Student: How can an antibody grip a site that mixes acidic and basic side chains with exposed backbone and scattered nonpolar spots?

The target is a hypervirulence associated protein TUDOR domain-containing protein from Talaromyces marneffei: MPQYKVNDSVRYKPVGGPQSHTSETVGVIKEVLTSPGNLTGRQVQASAENPRYEIENSHTHKRTAIKESNIIEHC

The starting Fv, numbered sequentially along each chain, is: VH: QVQLVESGAEVKKPGSSVKVSCKASGGTFSNLIISWVRQAPGRGLEWMGRFNVIWDRGNYAQNFPGRVTITADKSTSTVYMELRSLTSDDTAVYYCARNFRPPYFDVWGQGTMVTVSS VL: AIRMTQSPSTLSASVGDRVTITCRASQTFTNYNAWYQQKPGKAPKLLIYDVTELLSGVPSRFSGSGSGTEFTLTISSLQPDDFATYYCQQSLSSRAITFGQGTRLEIK

A model of the two together, with the target as the first chain:
């Protein structure tokens, strides 16, 4: 079951995992998939247990497909 | 399916600390965010802080400056809340609760009574 | 800090009544509002989240509404099991969580 919804403002890592040194950023959720589908023009895997999120970066306005495990907190 | 079971009641003296445990079962511990919420007798609910197990991060309410630490032990699927420098104003029931869609709380422990008296 | 005020503080009602409890916040939120039921000696129980969403297993006589600074919980036909204390919750972020002071719903 997804923990986040469309229009939530979140802190997240666009690339890398919790243990990586990659940057954190903030963005707004634009779409949530709970089954395989298309995000940002790419086929992505998703399920109710492992949803995928299209997040628009608040600084760059670019959209990326993000795993729930890469979302840090609601902000 | 997730269940939270807290440690037993505590009686503490002013100036001491208390550490309450919250054991999780029935789910994937590493995906949990656990908050602590307290309730003084006859009073309302007060959020104290939370711990995100995936990110190994705690966040704390501003009204407990420097007094609260929340930690997790993955090997026992247990979250701990330590409250330091106790006063009689800290007498309350302490609940652990699972964060849900994250600001909400859908699963609660049974509560731990902490009594602070001289 | 966000302040939350529930009204009324105590509500006396009869089985079958329609009751409404109101929660007013000091700041506007982006619909992170929830309602909890608590009975004596028990932990709170989540009823409604995201203003209007009923948690699975909660009876359909419970409903939520509101926007901006004012949110309501309605019980359309009060049942004996519904006599309890009700708390609203508002959230600005995962770090800014505030509960109302509670409304005790008691039998008339």

Tutor: We compare each round with the current lead. All structures and binding outcomes here are computed predictions, not measurements.

Student: Heavy-chain Arg57 forms a salt bridge with target Glu24, and light-chain Ser94 hydrogen-bonds to target His74's backbone. What about Arg57→Tyr with Ser94→Asp?

Tutor: The modelled interaction gets weaker. Aspartate adds contacts at target Glu73 and His74, but tyrosine finds no steady partner, so the lost salt bridge may matter.

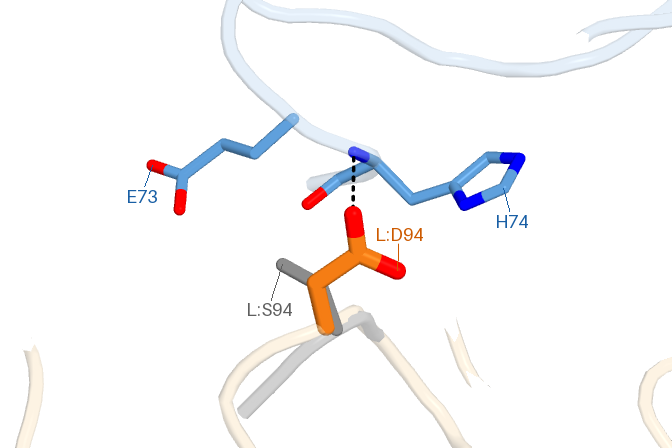
Light-chain Ser94→Asp near target Glu73 and His74, with the old side chain gray, the new orange and the target blue. Each close-up shows one of several predicted models, with close polar atoms joined by dashes; the text follows the consensus of the predictions, so the two can differ.

Student: And heavy-chain Arg57→Trp with light-chain Ser93→Leu, where serine touches target Cys75?

Tutor: That is expected to hurt badly. No reliable binding arrangement emerges, leaving no contacts to explain why.

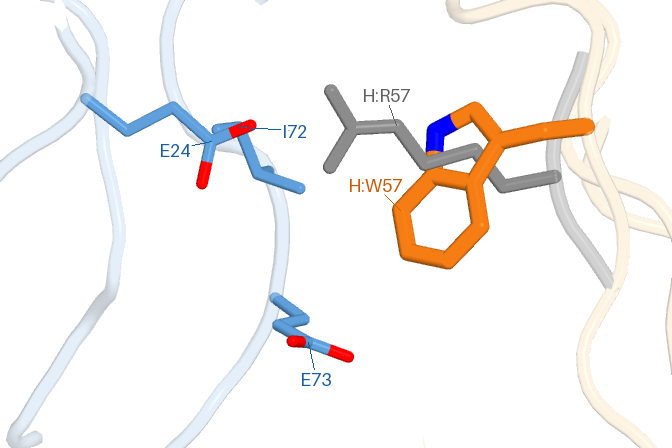
Heavy-chain Arg57→Trp near target Glu24, Ile72 and Glu73.

Student: Heavy-chain Phe100 and Arg101 touch target Met1, the arginine also hydrogen-bonding to Pro2 and Gln3. Light-chain Tyr32 contacts target Asp8 and His74. What about heavy-chain Phe100→Leu and Arg101→Ser with light-chain Tyr32→Ser and Ser93→Lys?

Tutor: The modelled interaction gets far weaker, and the antibody's placement is uncertain. Shrinking several contacting side chains probably removes too much support.

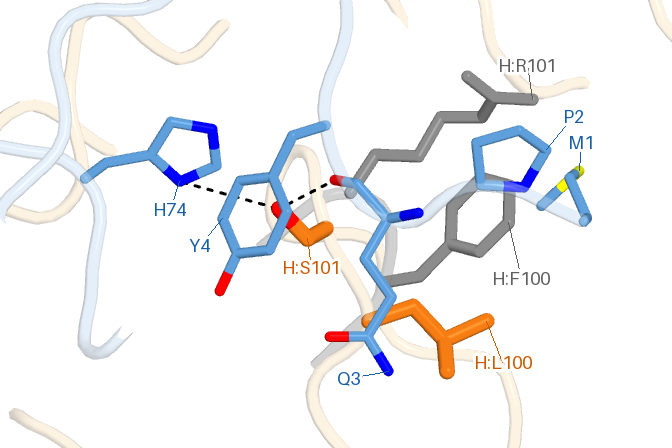
Heavy-chain Arg101→Ser and Phe100→Leu near target Met1, Pro2 and Gln3.

Student: Heavy-chain Asn31 has no steady contact, while heavy-chain Arg50 pairs with target Glu73. How do Asn31→Arg and Arg50→His fare?

Tutor: Together they are expected to help, and this becomes the current lead. Histidine loses the salt bridge, while the new arginine only grazes target Glu49, Asn50 and Glu68. Attraction to that acidic patch may contribute.

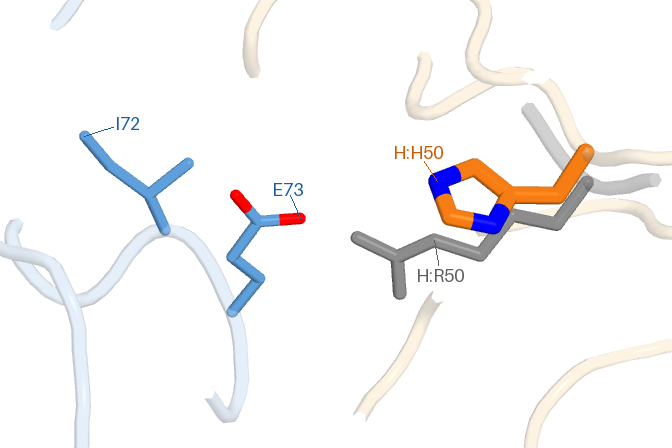
Heavy-chain Arg50→His near target Ile72 and Glu73.

Student: Light-chain Arg95 pairs with target Glu73 but lies near target Arg11. Suppose light-chain Ser93→Asp accompanies Arg95→Asp?

Tutor: The modelled interaction weakens sharply, with no dependable placement. The added acids may repel target Glu73.

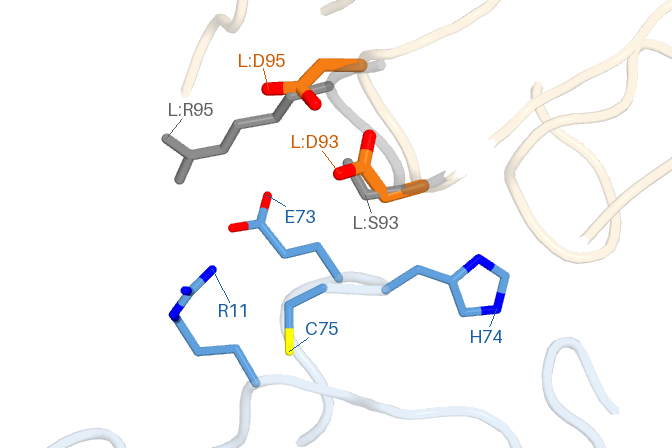
Light-chain Ser93→Asp and Arg95→Asp near target Arg11, Glu73 and Cys75.

Student: Heavy-chain Trp55 lies against target Lys13, Pro18, Asn70, Ile71 and Ile72. What of heavy-chain Trp55→Tyr with Arg101→Phe?

Tutor: They are expected to hurt greatly. Tyrosine hydrogen-bonds to the target backbone at Ser69 and Asn70 but packs less broadly. Phenylalanine covers the target's N-terminus without hydrogen bonds. Either loss could be responsible.

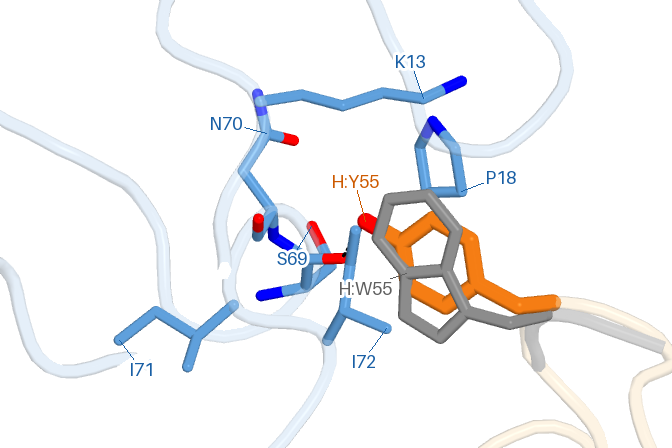
Heavy-chain Trp55→Tyr near target Lys13, Pro18 and Ile72.

Student: Heavy-chain Ile54 touches target Pro18, and light-chain Tyr49 touches target Met1. What about heavy-chain Ile54→Phe and Arg101→Leu with light-chain Tyr32→Phe and Tyr49→His?

Tutor: The modelled interaction gets weaker. Heavy-chain Phe54 also reaches target Ser69, and the leucine keeps a backbone hydrogen bond to target Gln3. However, light-chain Phe32 lacks the hydroxyl that bonded to target Asp8, and the histidine lets go of Met1, losses that may outweigh the gain.

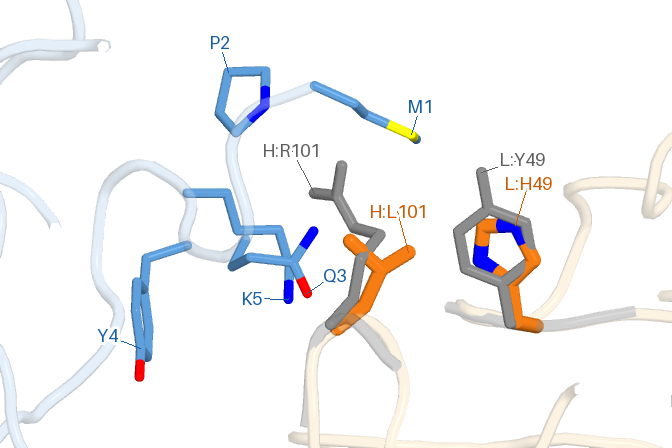
Heavy-chain Arg101→Leu and light-chain Tyr49→His near target Met1 and Gln3.

Student: And heavy-chain Arg101→Ser alone, facing the target's N-terminus?

Tutor: This single change is expected to hurt severely. Serine only brushes target Gln3 and His74, and is probably too short to hold the terminus.

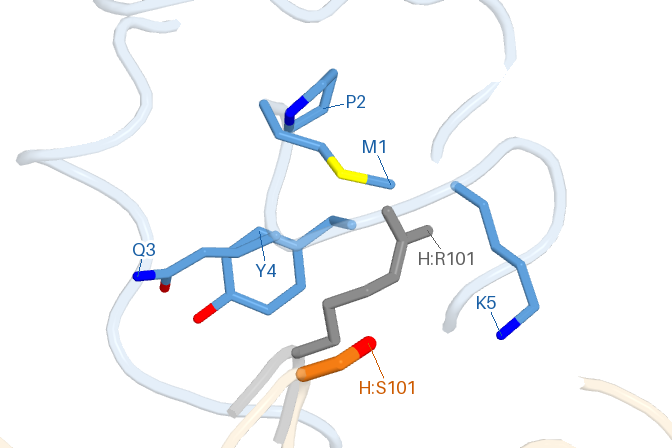
Heavy-chain Arg101→Ser near target Met1 through Lys5.

Student: Heavy-chain Pro103 rests on target His74, and light-chain Ser93 on target Cys75. What do Pro103→Gln and Ser93→Gly do?

Tutor: The modelled interaction is essentially unchanged, so the current lead stays. Glutamine preserves the packing, while glycine gives up Cys75, suggesting that contact is dispensable.

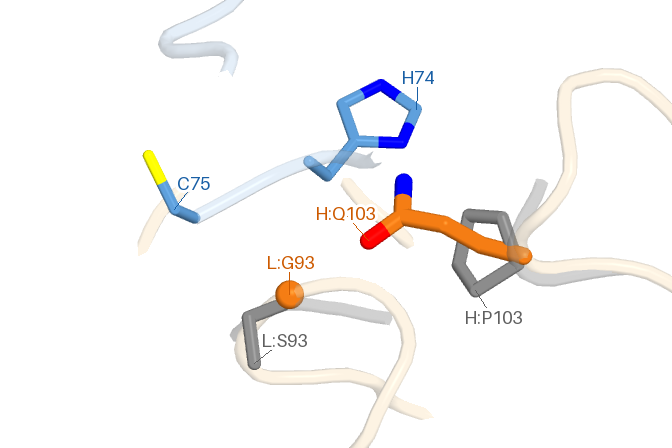
Heavy-chain Pro103→Gln and light-chain Ser93→Gly near target His74 and Cys75.

Student: Suppose those two changes join heavy-chain Ile54→Leu, beside target Pro18, and light-chain Asn31→Asp, where asparagine has no steady partner?

Tutor: The modelled interaction gets stronger, and all four enter the current lead. Leucine spans target Pro18 and Ser69, and glutamine hydrogen-bonds to target His74. Those gains may explain it, though neither is isolated. The new aspartate makes no steady contact, and light-chain Asp50 loses its salt bridge to target Lys5.

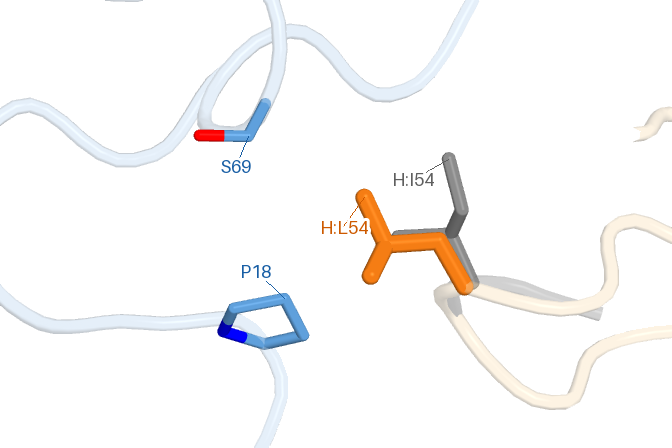
Heavy-chain Ile54→Leu near target Pro18 and Ser69.

Student: Heavy-chain Arg101 now holds target Gln3, while light-chain Ser94 hydrogen-bonds to target Glu73 and His74. How about Arg101→Thr with Ser94→Ala?

Tutor: A much weaker modelled interaction results. Threonine merely skims target Met1, and alanine target His74. Lost reach and a missing hydroxyl are plausible causes.

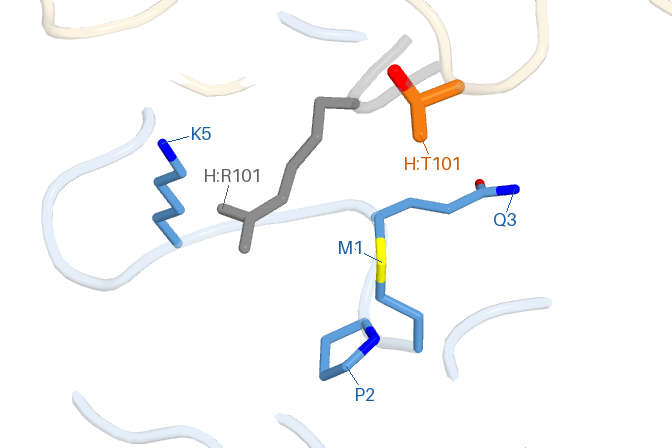
Heavy-chain Arg101→Thr near target Met1, Pro2 and Gln3.

Student: Heavy-chain Arg31 now hydrogen-bonds to target Glu49 and Asn50, and light-chain Gly93 grazes target His74. What about heavy-chain Arg31→Ser and Leu54→Tyr with light-chain Gly93→Ser and Ser94→Gly?

Tutor: This round is expected to hurt. Tyrosine keeps leucine's contacts, and light-chain Ser93 regains target Cys75. The hydrogen bonds lost at heavy-chain 31 and light-chain 94 seem the likelier cause.

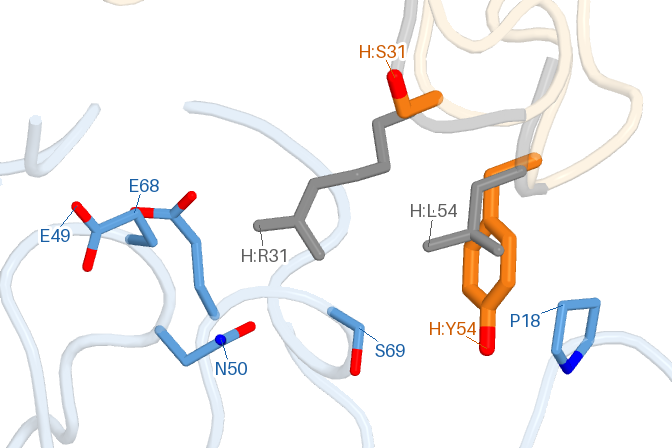
Heavy-chain Leu54→Tyr and Arg31→Ser near target Pro18, Glu49, Asn50 and Ser69.

Student: What if heavy-chain Arg31→Phe and Arg101→Ser replace both those hydrogen-bonding arginines?

Tutor: The modelled interaction gets far weaker. Phenylalanine finds no steady partner, and serine keeps only the backbone bond to target Gln3. That bond apparently cannot substitute for side-chain packing.

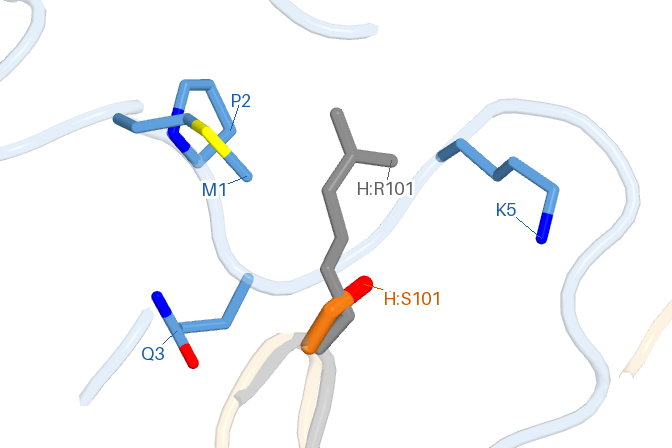
Heavy-chain Arg101→Ser near target Met1, Pro2 and Gln3.

Student: Heavy-chain His50 makes no steady contact. What does the reversal His50→Arg do?

Tutor: It is expected to help, and joins the current lead. Arginine only brushes target Ile72 and Glu73, but heavy-chain Trp55 gains contacts with target Gly17 and Ser69, and heavy-chain Arg57 with Ile72. The benefit may be indirect, especially as light-chain bonds to Glu73 disappear. It also suggests that heavy-chain Asn31→Arg drove the earlier paired gain.

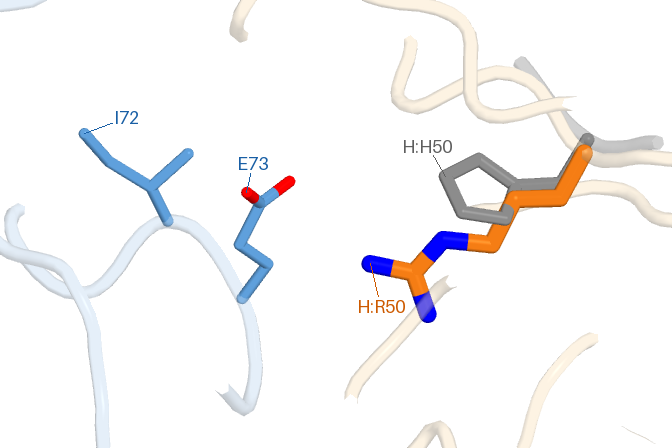
Heavy-chain His50→Arg near target Ile72 and Glu73.

Student: Heavy-chain Asn52 hydrogen-bonds to target Ile72's backbone, and heavy-chain Pro102 nestles against target Gln3, Tyr4 and His74. And Asn52→Arg with Pro102→Ser?

Tutor: The modelled interaction weakens greatly. Arginine trades the backbone bond for a salt bridge to target Glu73, while serine hydrogen-bonds to Gln3 and His74 but packs less. Asparagine's fit or proline's rigidity may matter more than these new bonds.

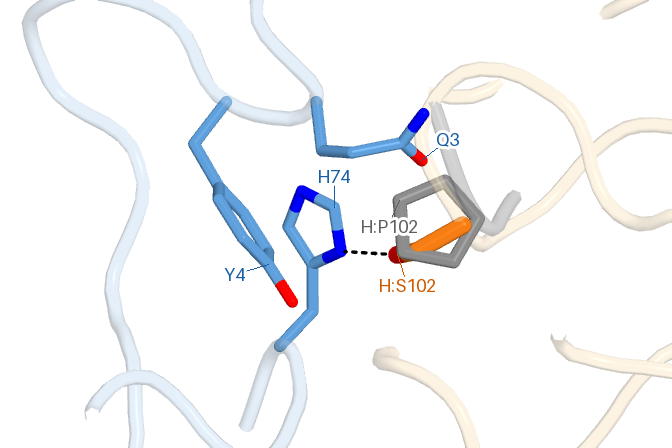
Heavy-chain Pro102→Ser near target Gln3, Tyr4 and His74.

Student: Which design is best overall?

Tutor: The current lead, whose modelled interaction is far stronger than the start's. It carries heavy-chain Asn31→Arg, Ile54→Leu and Pro103→Gln, plus light-chain Asn31→Asp and Ser93→Gly.

Its sequence is: VH: QVQLVESGAEVKKPGSSVKVSCKASGGTFSRLIISWVRQAPGRGLEWMGRFNVLWDRGNYAQNFPGRVTITADKSTSTVYMELRSLTSDDTAVYYCARNFRPQYFDVWGQGTMVTVSS VL: AIRMTQSPSTLSASVGDRVTITCRASQTFTDYNAWYQQKPGKAPKLLIYDVTELLSGVPSRFSGSGSGTEFTLTISSLQPDDFATYYCQQSLGSRAITFGQGTRLEIK

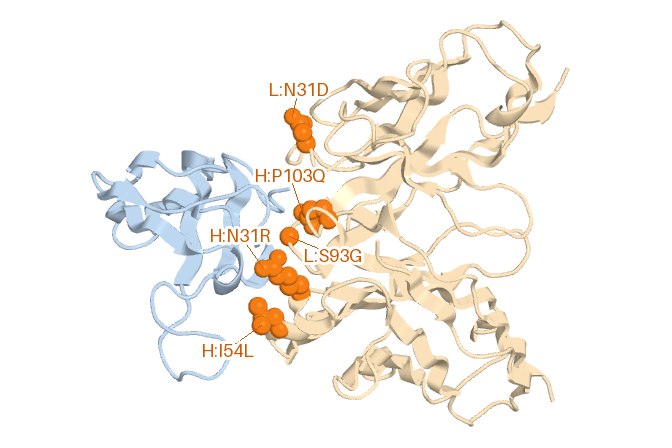
The final complex, with the target pale blue, the binder pale orange and changed side chains as orange spheres.

Student: So what does this target want?

Tutor: The predictions favor a long side chain against the target's N-terminus, with heavy-chain Arg101 the clearest case, flanked by Phe100 and Pro102. They favor heavy-chain Leu54 and the broad ring of Trp55 over target Pro18, and arginines at heavy-chain 31, 50 and 57 near target acids. Heavy-chain Asn52 and light-chain Ser94 supply small polar groups for exposed backbone, while light-chain Tyr32 offers target Asp8 a hydroxyl.

They disfavor shortening heavy-chain Arg101. Less certainly, because those changes come in groups, they also disfavor acids at light-chain 93 to 95, aromatics at heavy-chain 57 and removing the contacting hydroxyls.